Q: The target is the PEP-CTERM sorting domain-containing protein from Parazoarcus communis.

Target sequence: MNTLTYVFRKLAAALVLSLGILLPQAHAAAEVYTLNGVAEDGPLAGGLYSGQFAFDRALLSGIGDESLMLDWIDLEVFGQRFDATVMAAAPTASFFDGSLLGIDLVYDDGLNGFAFVSGFFSLGDAYFAYQSPLGAGFGSVAIAPVPEPSQVLMLLAGLGLVGGMVRRRAA

Starting binder: MKKLFKKVYKHFLLFLKRVSEELKKIEKKADDDDEEEIEKLLQELIRLFEKYEKKFLIVLKLIRNSEQ

Here is the predicted structure of the unmutated complex.
Amino acid sequence: MNTLTYVFRKLAAALVLSLGILLPQAHAAAEVYTLNGVAEDGPLAGGLYSGQFAFDRALLSGIGDESLMLDWIDLEVFGQRFDATVMAAAPTASFFDGSLLGIDLVYDDGLNGFAFVSGFFSLGDAYFAYQSPLGAGFGSVAIAPVPEPSQVLMLLAGLGLVGGMVRRRAA
Amino acid sequence: MKKLFKKVYKHFLLFLKRVSEELKKIEKKADDDDEEEIEKLLQELIRLFEKYEKKFLIVLKLIRNSEQ
């Protein structure tokens, strides 16, 4: 009796705390995207660039042309890592009628540089450009959303964990 | 380099296409005599030009560094 009551209270408290943590995130839904590509032109053709970035969609009106500062970005370009702190200006995401068109940023250290340039109609219009001591070139950009954990997904993962424990005991 | 200039040129043509589409919205609202909406669309067109200028200057700066 006391042991069962104690465990139930602990599970209920954990559930309440988890719900409390998840509720504010539902109002400020940050979106995470992957970015990938390869240089198609110039002396570094075949070089890879990839990464992730995030922004807060709740800040959009969803009408017309808009830009949002990225919450964060983590890039690997030609084998080197970059984040927002090393860019010439704060990186942004561009939108038209609420649809993501890409990101806009520039990195330039005096010897090497690169830029991501957003599109006007779709993500397919976005591109990558670079400069090095050996010359300049460009590449394509593939941007895709990363599904974020949700309240439902967290509950399903928790139920799956409990169900797995029950199955193990029954087996 | 030539492929980069071609990409920048195609990107500029997409900008002009966006401008054309915004102008058609303004023309349609002129037929509806909705002066307040027309002013909003003109401000949106101005912002579109500013966004293109920003994108162009980013790439121009990068290209000029490569010409050295």
């Amino acid at each position: 009796m006391n042991t069962l009551t104690y465990v139930f209270r602990k599970l209920a408290a954990a559930l309440v705390l988890s719900l409390g943590i998840l509720l504010p995130q539902a109002h400020a839904a940050a979106e995470v995207y992957t970015l990938n590509g390869v240089a198609e032109d110039g002396p570094l053709a075949g070089g890879l660039y990839s990464g992730q970035f995030a922004f807060d969609r709740a800040l959009l009106s969803g009408i017309g042309d808009e830009s949002l500062m990225l919450d964060w970005i983590d890039l690997e370009v030609f084998g080197q890592r970059f984040d927002a702190t090393v860019m010439a200006a704060a990186p942004t995401a561009s939108f038209f009628d609420g649809s993501l068109l890409g990101i806009d940023l520039v990195y330039d250290d005096g010897l090497n540089g690169f830029a991501f340039v957003s599109g006007f109609f779709s993500l397919g219009d976005a591109y990558f450009a670079y400069q090095s001591p050996l010359g300049a070139g460009f590449g394509s950009v593939a941007i895709a959303p990363v599904p974020e954990p949700s309240q439902v997904l967290m509950l399903l993962a928790g139920l799956g964990l409990v169900g797995g424990m029950v199955r193990r005991r029954a087996a | 380099m030539k492929k980069l200039f071609k990409k920048v040129y195609k990107h500029f043509l997409l900008f002009l296409k966006r401008v054309s589409e915004e102008l058609k919205k303004i023309e349609k609202k002129a037929d509806d005599d909705d002066e307040e909406e027309i002013e909003k669309l003109l401000q949106e067109l101005i912002r579109l030009f500013e966004k293109y200028e920003k994108k162009f200057l980013i790439v121009l700066k990068l290209i000029r560094n490569s010409e050295q």

A: Every structure and binding effect discussed here is computed, not measured.

Q: Should K to R at position 7 of the binder go into affinity maturation?

A: It is optional; predicted binding is unaffected. In the first helix, arginine keeps lysine's contacts with target Y127 and F138 and adds hydrogen bonds to the target backbone at G124, D125 and A126. The extra bonds bring no clear benefit, so the starting design remains the parent, the best design so far.

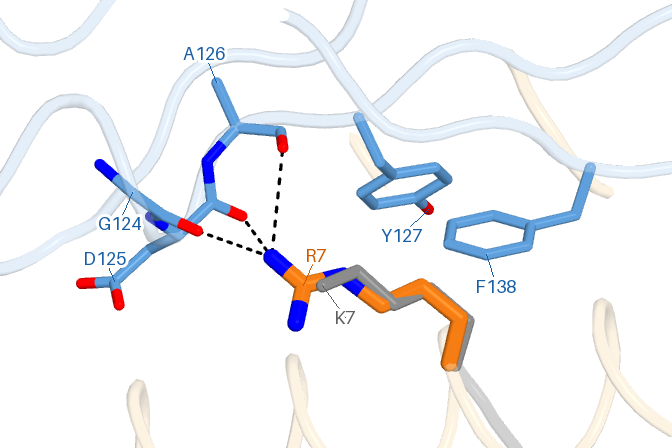
K to R at position 7 near target G124, D125, A126, Y127 and F138, with the old side chain gray, the new one orange and the target blue. Here and below, any dashes link polar atoms that lie close in one sampled model; the text goes by what most predictions agree on, which may be fewer bonds.

Q: If K to R at position 17 were the only difference from the parent, would binding stay the same?

A: Yes, it is predicted to. Both long, positive side chains lie against target F121, and arginine finds no additional partner. The parent keeps K17.

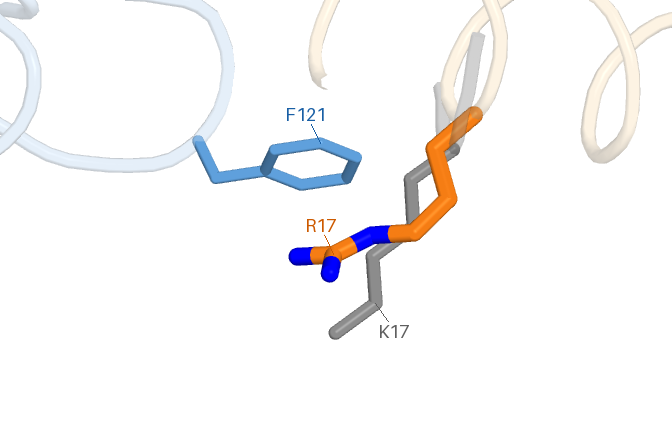
K to R at position 17, beside target F121.

Q: Is the variant with L to F at position 62 a stronger or weaker binder than the parent?

A: Stronger, by prediction, and it becomes the parent. Late in the second helix, phenylalanine touches the same target residues as leucine: G113, F114, A129, Y130 and Q131. Its broad ring probably covers this patch of strands more fully. Other contacts shift too: binder K51 gains a hydrogen bond to target S94, while binder N65 loses one to target D108.

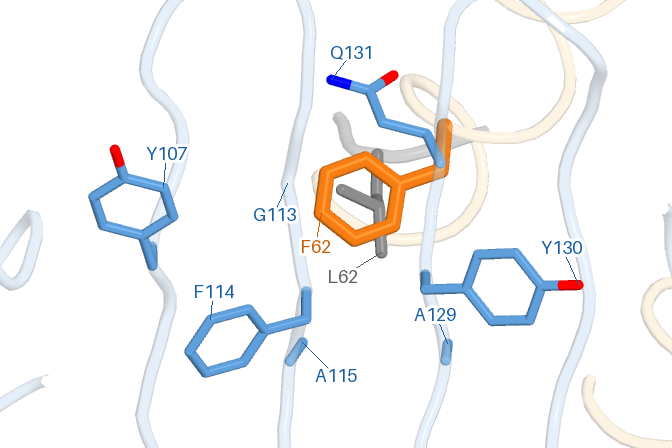
L to F at position 62, among target G113, F114, A115, A129, Y130 and Q131.

Q: Does R to N at position 18 make the binder hold more tightly or more loosely?

A: Far more loosely, the predictions say, so R18 stays. From the first helix, arginine forms a salt bridge with target D65 and rests against target F96, F120 and F121. Asparagine is short and neutral, and probably can do neither job well. The variant has no reliable modelled position on the target, so its contacts cannot be described.

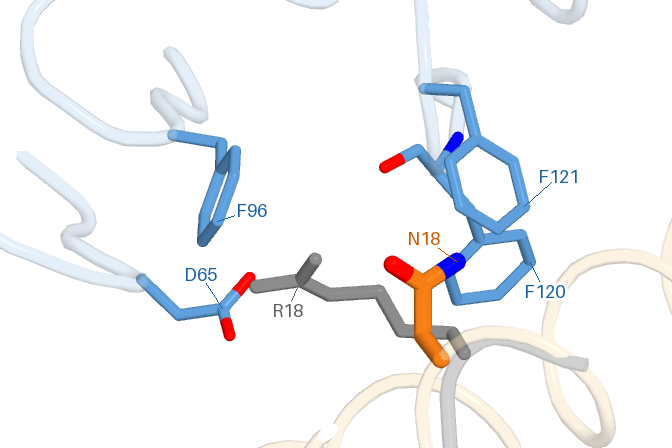
R to N at position 18, overlaid on the parent's pose, with target D65, F96, F120 and F121.

Q: Should K to R at position 25, together with I to Y at position 58, go into maturation?

A: They are optional; expected binding hardly moves, and neither is kept. Either residue at 25 only grazes target F96. At 58, tyrosine meets target V106 just as isoleucine does, so its larger ring finds no new partner.

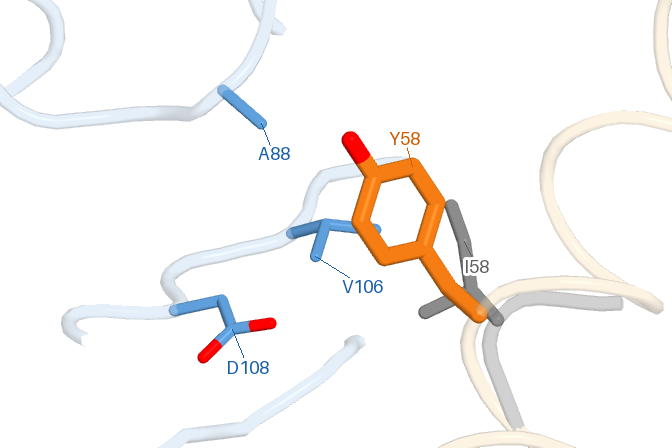
I to Y at position 58, near target A88, V106 and D108.

Q: With V to A at position 8 as the only change, would binding stay the same?

A: Yes, in the prediction. Valine only brushes target Y127, as does alanine, so trimming this side chain probably removes little useful surface. The parent is unchanged.

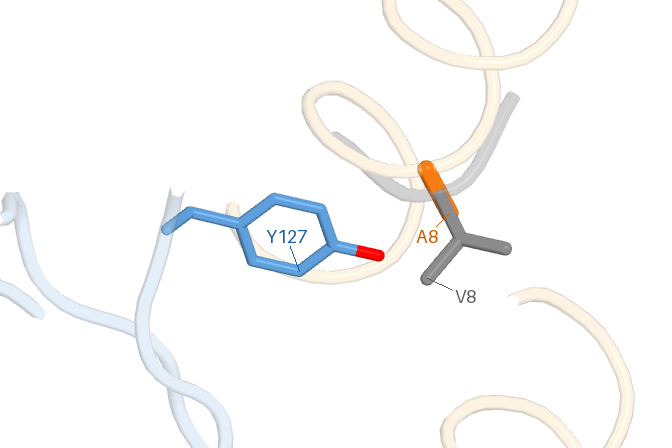
V to A at position 8, near target Y127.

Q: Is a variant with K to I at position 3 and L to M at position 14 stronger or weaker?

A: Neither; it is predicted to be on par, and is set aside. Isoleucine stays against target D41 but trades target F138 for E40, which also gains a salt bridge from binder K7. Methionine, greasy like leucine, preserves the contacts with target F121 and D125.

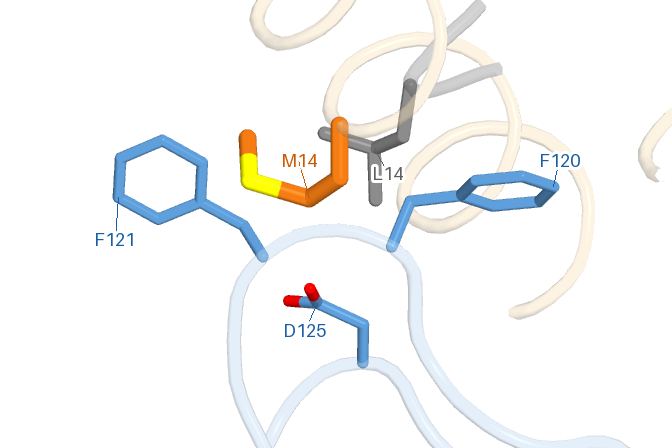
L to M at position 14, with target F120, F121 and D125.

Q: Does N to R at position 65 tighten or loosen binding?

A: It tightens predicted binding, and this variant is the new parent. Near the binder's C-terminus, asparagine hydrogen-bonds to target Q131. Arginine keeps that bond, lies against target G110 and Q131, and forms a salt bridge with target D108. Its reach and positive charge plausibly suit this acidic edge of the site.

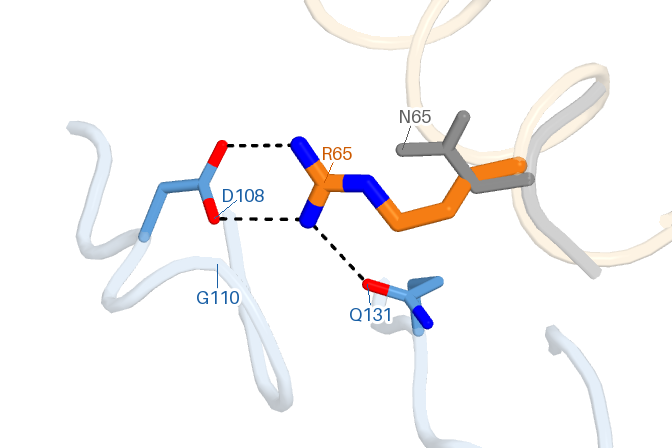
N to R at position 65, with target D108, G110 and Q131.

Q: Should E to D at position 44 and K to Q at position 55 go into maturation together?

A: Yes; the pair boosts predicted binding greatly and is carried forward. In the second helix, glutamine keeps lysine's contact with target V117 and its hydrogen bonds to target S118, and adds a hydrogen bond to target D104. Binder K51 also gains bonds to target S118 and the G119 backbone. E44 has no lasting target contact, and D44 only skims target G64. The richer polar network is a plausible cause, but neither swap appears alone, so the credit cannot be divided.

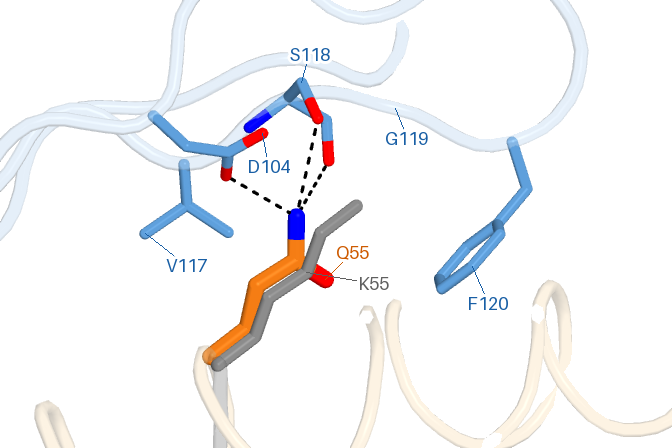
K to Q at position 55, with target D104, V117, S118, G119 and F120.

Q: If V to A at position 59 and F to A at position 62 were the only differences, would binding stay the same?

A: No, it is predicted to fall sharply, and both are dropped. F62 covers target G113, F114, A115 and A129 through Q131, whereas A62 leaves that patch and merely grazes target A136. Position 59 makes only faint contact either way. Losing the ring is the likelier cause, though the pairing leaves that unproven.

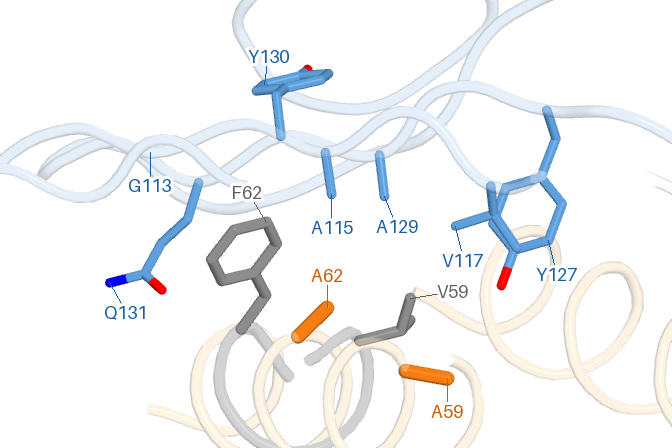
V to A at position 59 and F to A at position 62, near target G113, A115, Y127, A129 and Q131.

Q: Is the variant with R to F at position 47 and Y to F at position 52 stronger or weaker?

A: Neither, as modelled, so the parent stands. R47 hardly reaches target D65, while F47 lies along target D65, E66 and S67, a polar stretch that probably offers a ring little. F52 meets target F120 as tyrosine does, suggesting the hydroxyl is dispensable.

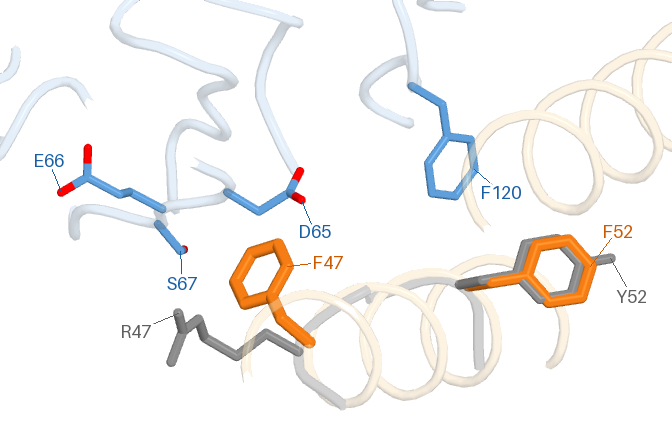
R to F at position 47 and Y to F at position 52, with target D65, E66, S67 and F120.

Q: Does H to N at position 11 give a tighter or looser binder?

A: Neither; expected binding is about equal, and H11 stays. Histidine touches target V117, F120 and Y127. The smaller asparagine loses V117 but keeps both aromatic neighbours, which seems sufficient.

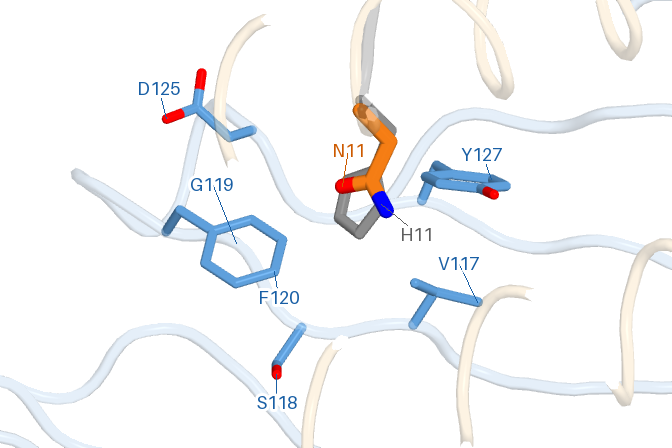
H to N at position 11, near target V117, F120 and Y127.

Q: Should R to F at position 18 go into maturation?

A: No; it badly undermines predicted binding. Phenylalanine still sits against target F96, F120 and F121, but loses arginine's salt bridge to target D65 and its hydrogen bond to the F120 backbone. Aromatic contact alone apparently cannot replace those polar links.

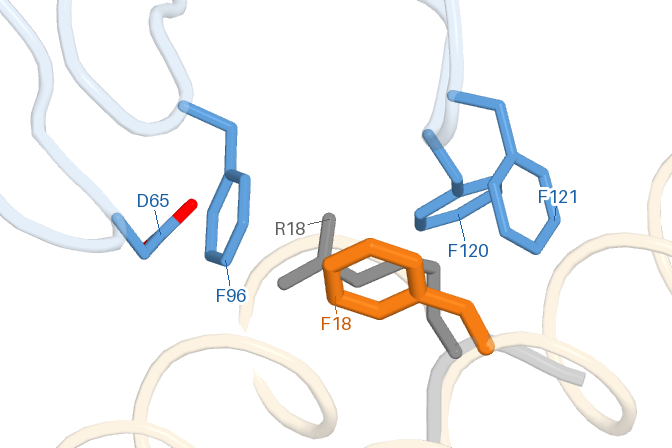
R to F at position 18, with target D65, F96, F120 and F121.

Q: With R to Y at position 18 as the only change, would binding stay the same?

A: No, the predicted drop is large, and R18 stays. Tyrosine touches the same three target phenylalanines and even hydrogen-bonds to target D65, yet lacks the salt bridge and backbone bond. Asparagine, phenylalanine and tyrosine are all neutral, which suggests this spot needs arginine's charged, hydrogen-bonding tip.

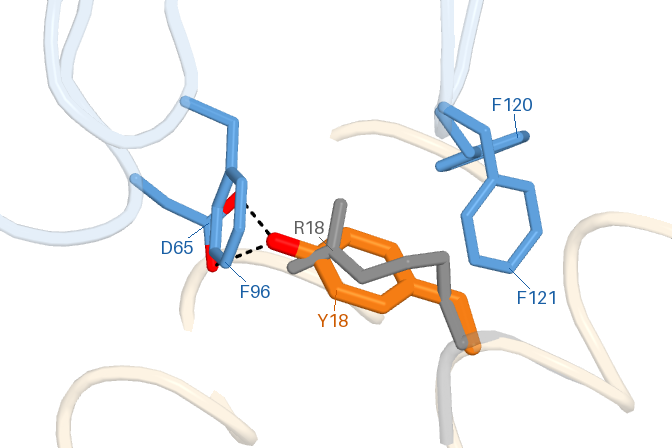
R to Y at position 18, among target D65, F96, F120 and F121.

Q: Is the variant with L to V at position 48 and V to F at position 59 stronger or weaker?

A: It is predicted to be about level, and is not kept. V48 still reaches target F120. F59 makes no consistent target contact, giving up valine's faint touches on target V117, Y127 and A129, so the added bulk seems to go unused.

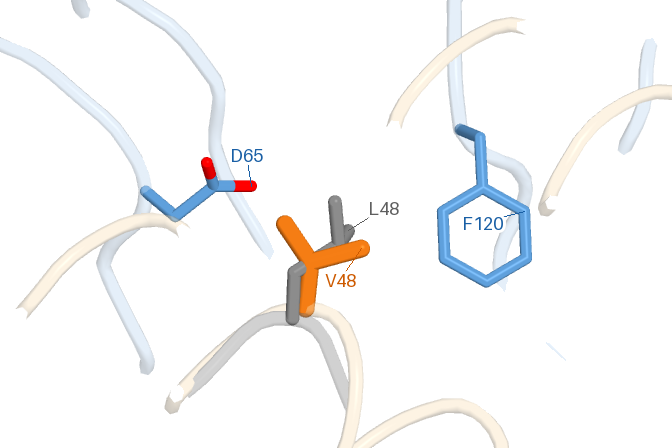
L to V at position 48, near target D65 and F120.

Q: Does K to E at position 17 tighten or loosen binding?

A: Neither, by prediction, so K17 remains. Glutamate lies against target F121 as lysine does. With lysine, arginine and glutamate all comparable, the contact probably depends on the side chain's carbon stem and not its charge.

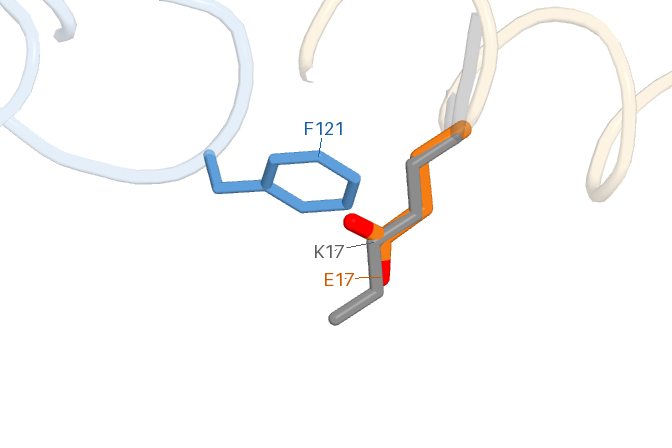
K to E at position 17, beside target F121.

Q: Should L to Q at position 4 and E to P at position 21 go into maturation?

A: No; together they weaken predicted binding. L4 touches target A136, G137 and F138, and its backbone hydrogen-bonds to target D41. Q4 keeps F138 and bonds to the A136 backbone, but the D41 bonds from binder positions 1, 3 and 4 disappear. P21 loses glutamate's contact with target F121, and proline can disrupt a helix. Either swap could be responsible.

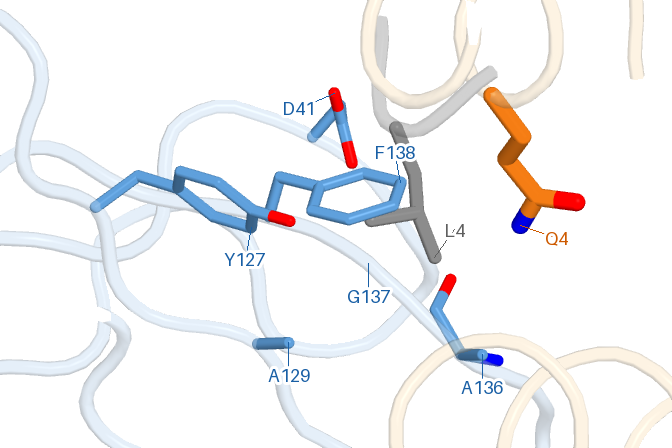
L to Q at position 4, near target D41, A136, G137 and F138.

Q: If E to G at position 21 and E to L at position 22 were the only differences, would binding stay the same?

A: Yes, as computed, and neither is adopted. Glycine gives up the contact with target F121, while leucine removes a negative charge near target D65 without making a lasting contact itself. The effects may cancel or both be small. Losing E21's contact therefore need not explain the decline in the proline variant.

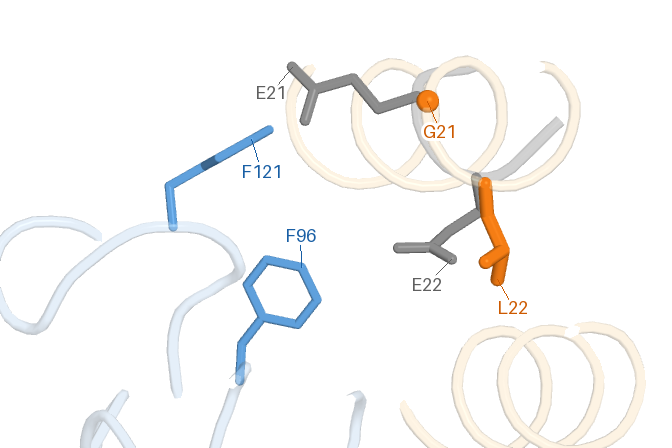
E to G at position 21 and E to L at position 22, near target F96 and F121.

Q: Is the variant with S to A at position 66 stronger or weaker?

A: Neither; predicted binding matches the parent, which keeps S66. Both small side chains rest against target G135 and A136, so the hydroxyl seems to add little.

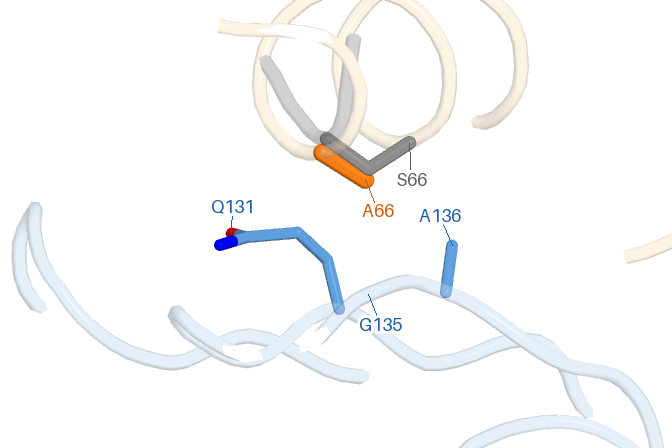
S to A at position 66, with target Q131, G135 and A136.

Q: Which design is best overall?

A: The one combining L to F at position 62, N to R at position 65, E to D at position 44 and K to Q at position 55. It is predicted to bind far better than the start, with a confidently modelled interface.

Final binder: MKKLFKKVYKHFLLFLKRVSEELKKIEKKADDDDEEEIEKLLQDLIRLFEKYEKQFLIVLKFIRRSEQ

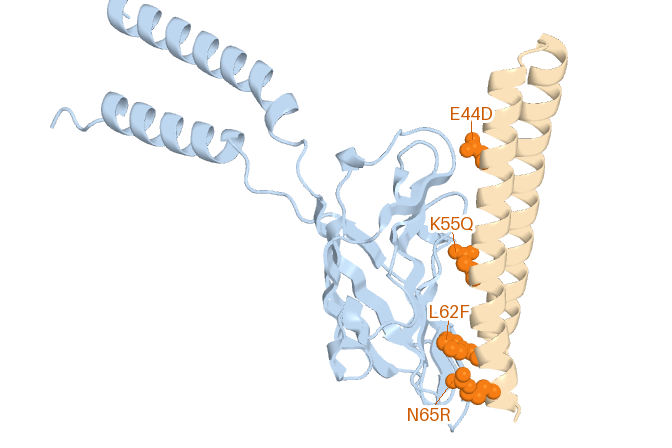
The final complex, with the target pale blue, the binder pale orange and the changed side chains as orange spheres.

Q: What does this target want from a binder?

A: The predictions favor arginine at binder position 18, pairing with target D65 while lying against target F96, F120 and F121. Binder L14, F15, L48 and Y52 add hydrophobic contact around target F120. On the target's strands, the predictions favor phenylalanine at binder position 62, with arginine at 65 reaching target D108. They also favor Q55, in combination with D44, joining binder K51 in hydrogen bonds around target S118.

Binder positions 7, 8, 11, 17 and 66 tolerate the swaps tried, and extra contacts alone do not guarantee a predicted gain. The predictions argue against neutral replacements at 18, alanines at 59 and 62 together, and glutamine at 4 combined with proline at 21.